# Substitutions in a nanobody against an actinomycete glutaredoxin

The target was glutaredoxin from Actinomycetes: MAGEADEVRVYWRPGCPFCYALRLGLRLRRLPLPLRETNIWEDASAAGRVREITGGDETVPTVVVGSTTMVNPRPGAVVAAARSAC

The starting nanobody, numbered sequentially along its chain: QVQLQESGGGLVQPGGSLRLSCAASGRTSNIIAASWFRQAPGKEREFVAVAHYVTGRLFYADSVQGRFTVSRDDAKNTVYLQMNSLKPEDTAVYYCAILKRLSKHILERYWGQGTQVTVSS

Predicted starting complex, target first:
């Protein structure tokens, strides 16, 4: 069905303070879907996916939940999207 | 909502060319990017190319850089993928996708049904 998801995917990179804050915030929450974290510096395909989203740069943190993509979201927005998609 | 229809796939010999089309219909407002992905049997779907409407920039996966060109015809709400110098490893189902902006921070992706491209001698 449209909008359904099987994971919360977080794209991040080393040295990114916003990524660190988001990842910590999500780990402290009860997500209704598995949390998957991808270091884009170690995964060229993931870096390409982020470039497609952002229009050419590798802006992180970027979160994908099913068909929904969030750029630099707060943890609460990610939880809400995950609840809507499960 | 928006509907996407790919066309132009088929069977081609190595070194050949194909041009894929992706026609968007329905609710086409707020589209910020149109992209192509592909999926070979037993592999994960992978990014191929994107035309980003807001920045005007085009981006390609390393594996297709220099061989594939993405373009737009805004009057027809259509995005194209020109594939030259095709190789057997380009064999896959090719999917058109768009990103629509829902709010400042939230984007939504919509997918087409896919078109098969087979590169074989």

All structures and outcomes here were computed, and none was confirmed by experiment.

## Round 1: Val50Pro and Glu108Val

The binder's Val50, in CDR2, lay against target Glu52, while Glu108, in CDR3, hydrogen-bonded to target Ser67 and Thr68. The variant was predicted to bind worse than its parent, the starting design, and could not be placed reliably. Proline may have distorted the binder's strand, and valine cannot make side-chain hydrogen bonds.

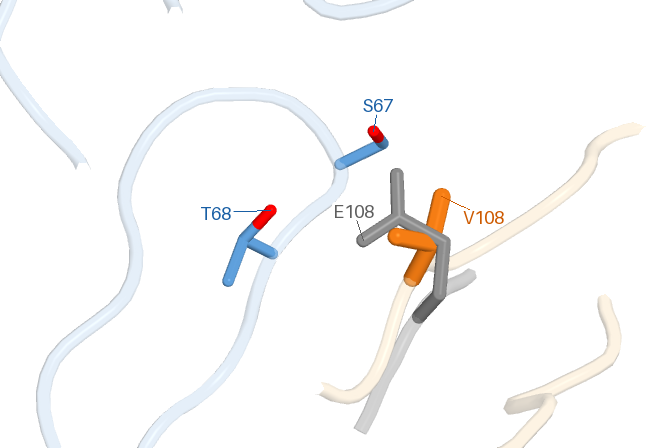
Glu108Val laid onto the parent's pose near Ser67 and Thr68, with the old side chain gray, the new one orange and target residues blue. Each close-up shows one of several predicted models, with close polar atoms joined by dashes; the text counts only contacts that most of the models share.

## Round 2: Ala33Met and Arg109Lys

Ala33, in CDR1, grazed target Glu52. Arg109, in CDR3, formed a salt bridge with that glutamate and a backbone hydrogen bond with target Ser67. Predicted affinity decreased relative to the parent, and no dependable pose emerged. Lysine keeps the charge but lacks arginine's forked hydrogen-bonding group, and methionine may have crowded the same site.

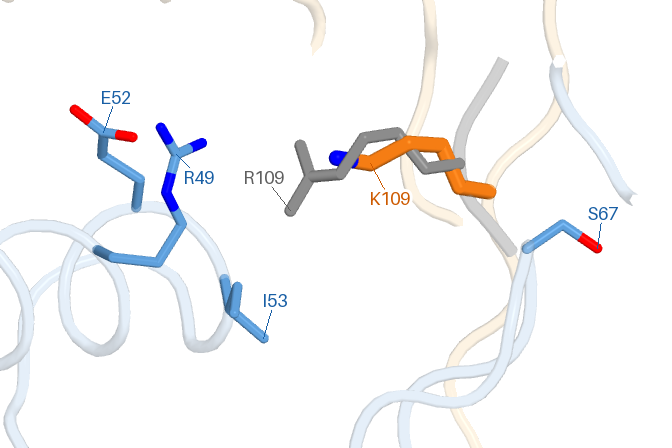
Arg109Lys beside target Arg49, Glu52, Ile53 and Ser67.

## Round 3: His52Asn and Leu107Tyr

The binder's His52, in CDR2, rested on target Gly55, and Leu107, in CDR3, met target Thr69 through backbone pairing and packing. Together the substitutions loosened predicted binding and left the pose uncertain. Tyrosine may have been too bulky beside the target's strand, though the two effects could not be separated.

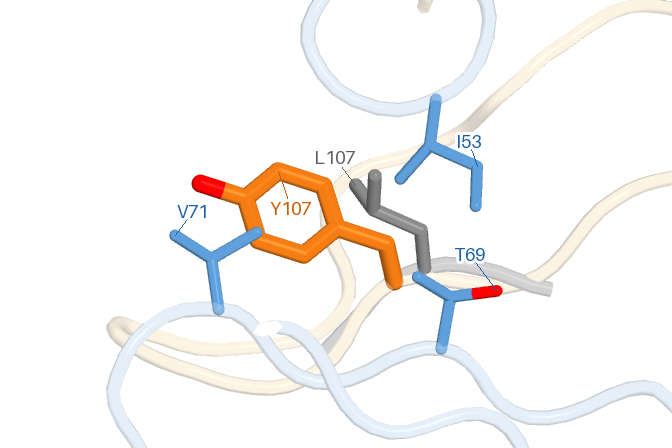
Leu107Tyr beside target Ile53, Thr69 and Val71.

## Round 4: Ile32Thr and Ile106Val

Ile32, in CDR1, had no consistent contact with the target, and Ile106, in CDR3, only brushed the target strand from Thr68 to Met70. The pair produced a large gain in predicted binding and became the new parent.

Thr32 still made no lasting contact, but Val106 now packed against target Met70. Valine keeps the strand-favoring branched shape with one carbon fewer, which may have let CDR3 sit closer. An indirect contribution from Thr32 remained possible.

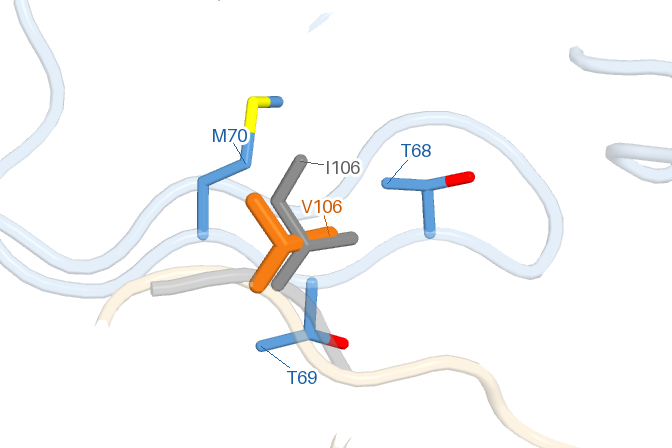
Ile106Val beside target Thr68, Thr69 and Met70.

## Round 5: His52Asn, Leu102Ile and Leu107Met

In the new parent, His52 touched target Thr54 and Gly55 and hydrogen-bonded to the latter's backbone. Leu107 still paired with target Thr69, while Leu102, in CDR3, made no regular contact. With these substitutions, predicted affinity fell sharply and the placement became unreliable. The changes were chemically modest, and the contacts offered no clear explanation.

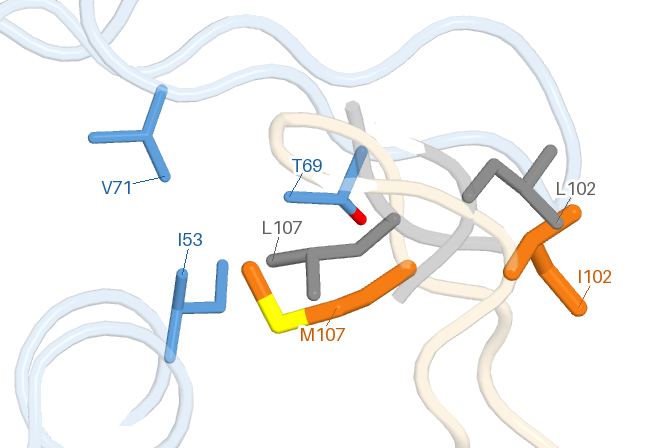
Leu107Met and Leu102Ile with target Ile53, Thr69 and Val71.

## Round 6: Phe59Leu and Leu99Asp

Phe59, in CDR2, covered target Gly55 and Gly56, and Leu99, in CDR3, packed against target Ile53. This variant was predicted to bind far worse, with no trustworthy pose. Aspartate would put a charge against a hydrophobic side chain, and leucine lacks the flat face that suits exposed glycine backbone.

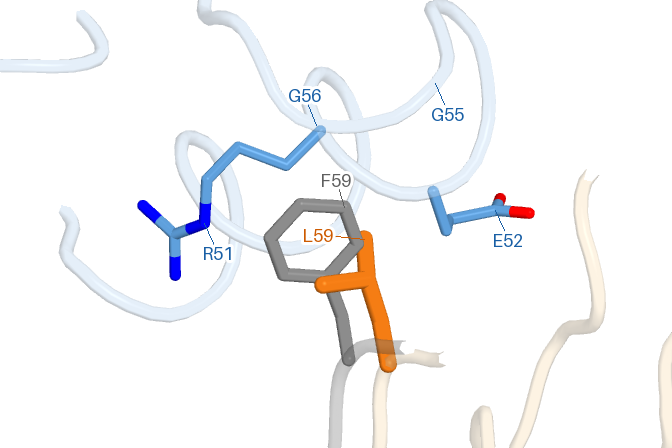
Phe59Leu beside target Arg51, Glu52, Gly55 and Gly56.

## Round 7: Ser35Leu, Leu99Pro and His105Ile

Ser35, in CDR1, hydrogen-bonded to target Glu52, Leu99 touched target Ile53, and His105, in CDR3, bonded to the backbone of target Val71. Computed affinity dropped far below the parent's, and the complex was poorly defined. Leucine and isoleucine offer no side-chain hydrogen bonds, and proline could have bent the base of CDR3.

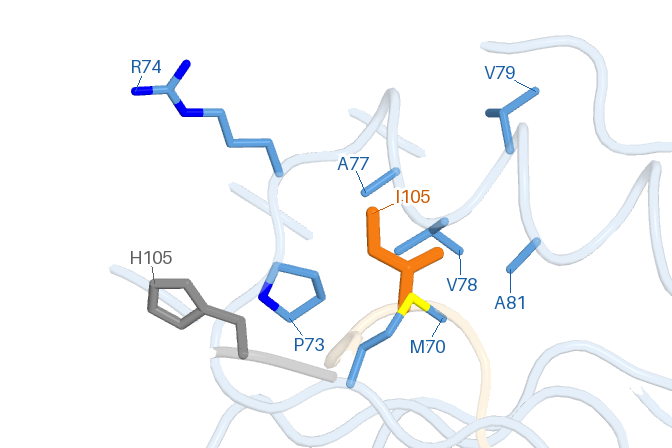
His105Ile laid onto the parent's pose near target Met70, Pro73 and Arg74.

## Round 8: His52Asn, Tyr53Ser and Val106Ile

His52 engaged target Thr54 and Gly55, neighboring Tyr53 had no stable contact, and Val106 lay against target Met70. The substitutions greatly weakened predicted binding, and no credible pose remained. Restoring isoleucine may have undone the closer fit proposed in round 4, although the CDR2 changes could also have mattered.

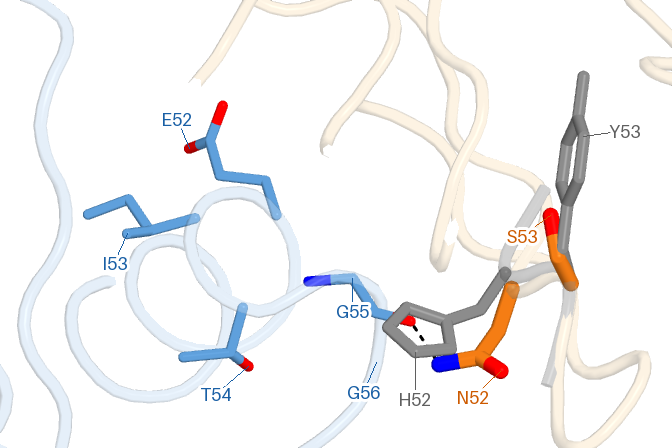
His52Asn and Tyr53Ser beside the target segment from Glu52 to Gly56.

## Round 9: Ala33Thr, Val106Ile and Arg109Leu

Ala33 made no persistent contact in this parent, Val106 touched target Met70, and Arg109 held the salt bridge to target Glu52. The combination produced a large loss in predicted binding, without a settled pose. Leucine cannot pair with a carboxylate, and the return of Ile106 may have added to the cost.

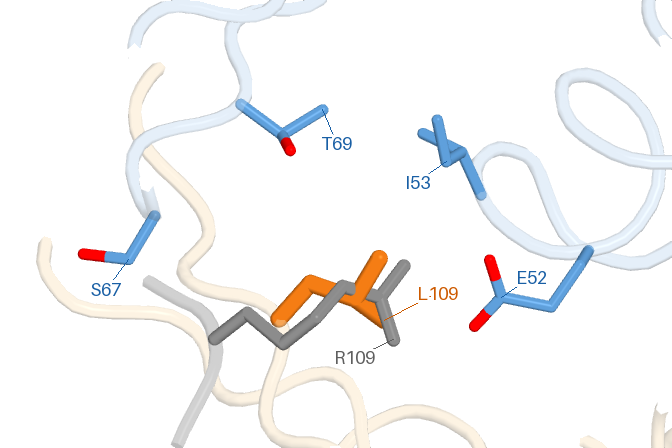
Arg109Leu beside target Glu52, Ile53, Ser67 and Thr69.

## Round 10: Ser35Tyr and Phe59Gly

Ser35 hydrogen-bonded to target Glu52, and Phe59 lay across target Gly55 and Gly56. Once both were replaced, modelled affinity fell steeply and the orientation was uncertain. Tyrosine probably needed more room than the serine site offered, while glycine removed the ring covering the target's loop.

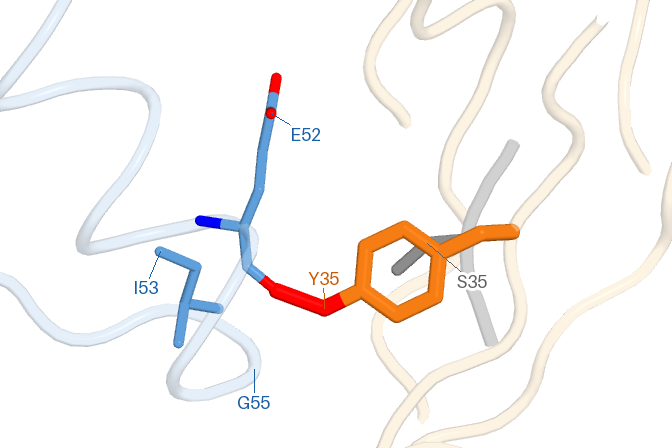
Ser35Tyr beside target Glu52, Ile53 and Gly55.

## Round 11: Ser35Thr, Arg57Ala and Leu107Trp

Ser35 bonded to target Glu52, Arg57 in CDR2 to the backbone of target Gly55, and Leu107 to that of target Thr69. The variant was expected to bind far worse and could not be positioned with confidence. Threonine kept a hydroxyl, but alanine gave up arginine's hydrogen bond, and tryptophan may have obstructed the backbone pairing.

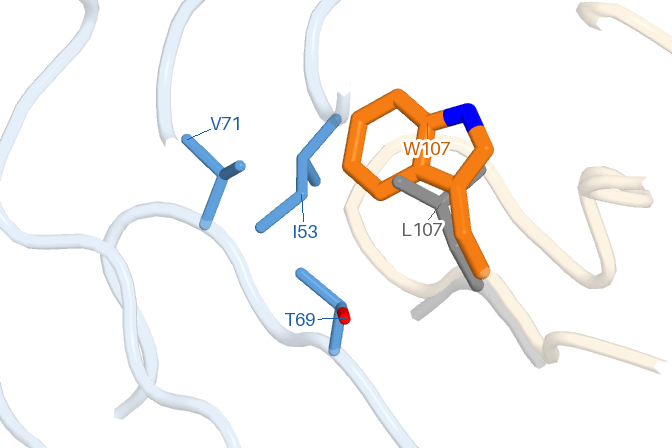
Leu107Trp beside target Ile53, Thr69 and Val71.

## Round 12: His52Asp, Leu107Tyr and Glu108His

His52 bonded to the backbone of target Gly55, Leu107 paired with target Thr69, and Glu108 bonded to target Ser67 and Thr68. Predicted affinity decreased greatly, again without a reliable pose. Aspartate cannot donate a hydrogen bond to a backbone carbonyl, and an aromatic ring at binder position 107 had now accompanied a loss each time it appeared.

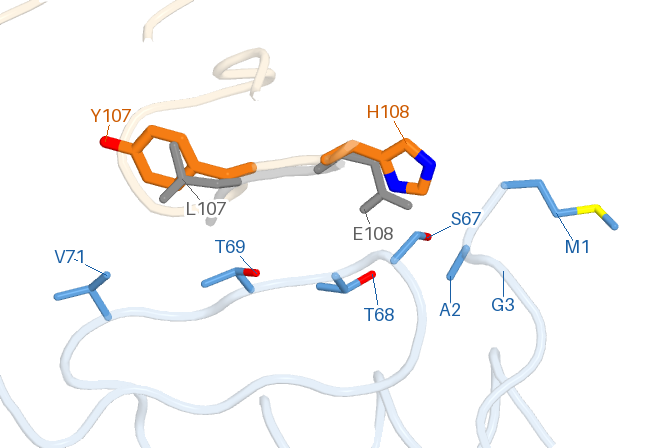
Leu107Tyr and Glu108His laid onto the parent's pose near target Ser67, Thr68, Thr69 and Val71.

## Round 13: Ser103Ala, Leu107Gly and Glu108His

Ser103, in CDR3, had no sustained contact, while Leu107 and Glu108 ran alongside target Ser67 to Thr69. The substitutions tightened predicted binding, and all were carried forward.

Gly107 kept the backbone pairing with target Thr69 and gained further hydrogen bonding to it through its own backbone. His108 rested against target Ser67 without the glutamate's hydrogen bonds, and Ala103 remained out of steady contact. Elsewhere, framework Phe47 reached target Gly48, His105 traded its side-chain bond to target Val71 for packing, and Phe59 left target Gly55. Removing the side chain at 107 plausibly eased the backbones together, but no variant isolated that effect.

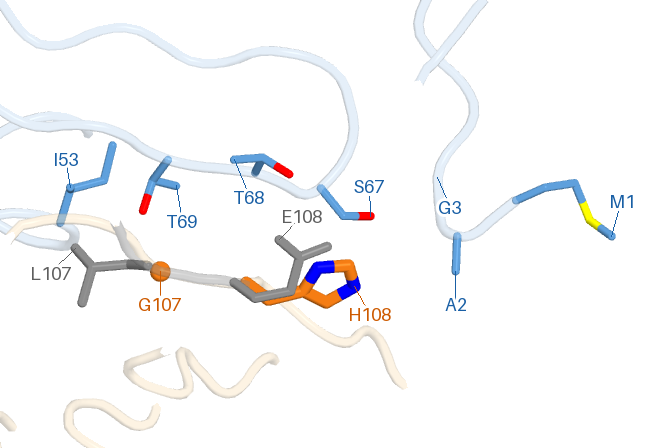
Glu108His and Leu107Gly with target Ile53, Ser67, Thr68 and Thr69.

## Round 14: Ser35Gly and Gly107Ile

Ser35 touched and hydrogen-bonded to target Glu52, and Gly107 held target Thr69 through its backbone. The pair produced a large loss in predicted binding, with no convincing pose. Branched isoleucine may have blocked the close approach to Thr69, while glycine at 35 removed the hydroxyl.

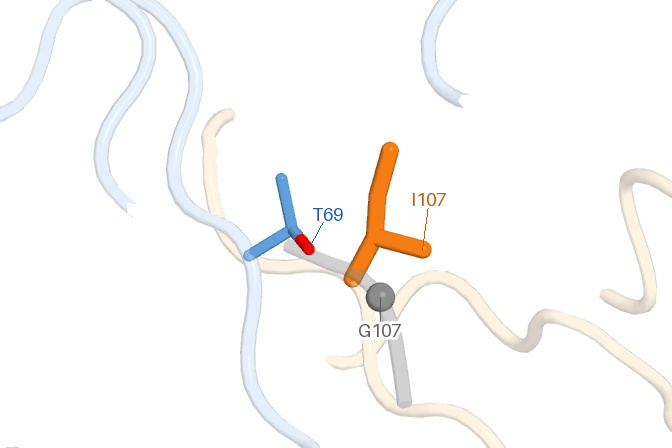
Gly107Ile beside target Thr69.

## Round 15: Arg57Tyr and Phe59Thr

Arg57 now only skimmed target Gly55 and Gly56, while Phe59 rested on Gly56. With both changed, predicted affinity fell markedly and the placement was unresolved. Every replacement of Phe59 had accompanied a large loss, suggesting that the ring mattered, although it was never changed alone.

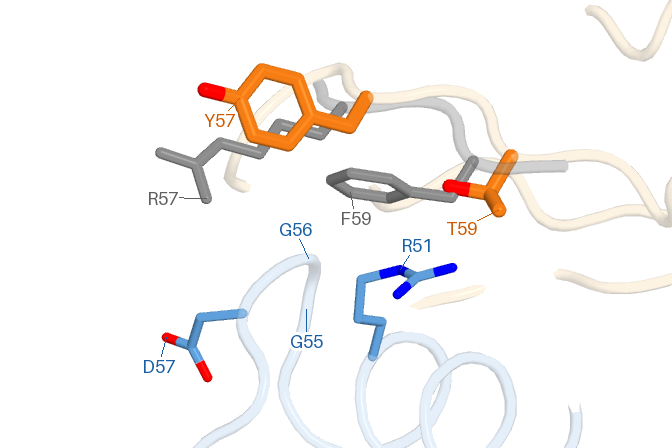
Phe59Thr and Arg57Tyr beside target Arg51, Gly55, Gly56 and Asp57.

## Round 16: Ala33Thr and His52Asn

Ala33 lightly touched target Glu52, and the binder's His52 hydrogen-bonded to the backbone of target Arg51, Glu52 and Gly55. The variant was predicted to bind better, and both substitutions were kept.

Thr33 hydrogen-bonded to the backbone of target Glu52, Asn52 retained only the contacts with Gly55, and Ser35 lost touch with Glu52. The two small polar residues may have shared the job of bonding to exposed backbone at the end of the target's helix. Both had appeared in losing variants, so their value probably depended on the accompanying changes.

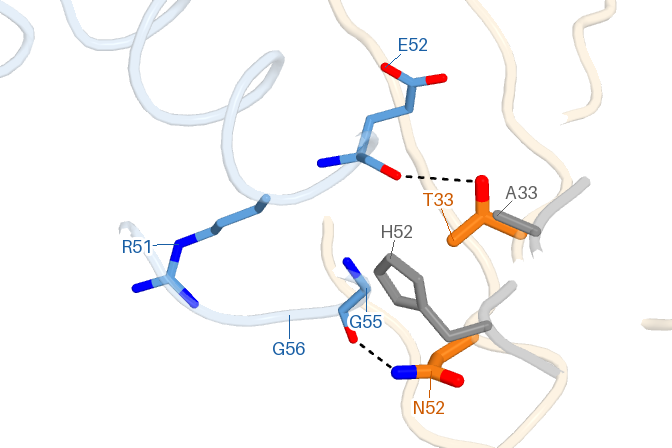
His52Asn and Ala33Thr beside target Arg51, Glu52, Gly55 and Gly56.

## The resulting design

The round 16 design was the best overall, with far better predicted binding than the start and a moderately confident interface. It carried Ile32Thr, Ala33Thr, His52Asn, Ser103Ala, Ile106Val, Leu107Gly and Glu108His.

Its sequence was: QVQLQESGGGLVQPGGSLRLSCAASGRTSNITTASWFRQAPGKEREFVAVANYVTGRLFYADSVQGRFTVSRDDAKNTVYLQMNSLKPEDTAVYYCAILKRLAKHVGHRYWGQGTQVTVSS

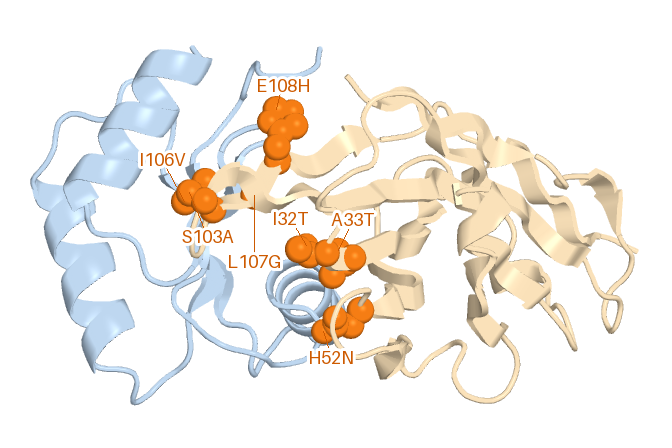
The final complex, with the target pale blue, the binder pale orange and side chains differing from the start as orange spheres.

## What the target wants from a binder

The predictions favored a CDR3 lying along the target's strand, with the backbones of binder His105, Gly107 and Arg109 bonded to target Val71, Thr69 and Ser67. That arrangement suited a compact valine at 106 against target Met70, glycine at 107 and histidine at 108.

On the target's helix, Glu52 was the hub, met by the positive charge of binder Arg109, by Thr33 at its backbone and by packing from Phe37, Phe47 and Val50. Hydrophobic Leu99 suited target Ile53. The following glycine loop favored a small hydrogen-bond donor at binder position 52 and an aromatic ring at 59.

The predictions argued against aromatic bulk at binder position 107, isoleucine at 106, proline at 50 or 99, negative charge at 52 or 99, and replacing Ser35, Phe59 or Arg109. Because substitutions always came in groups, each preference remained an inference.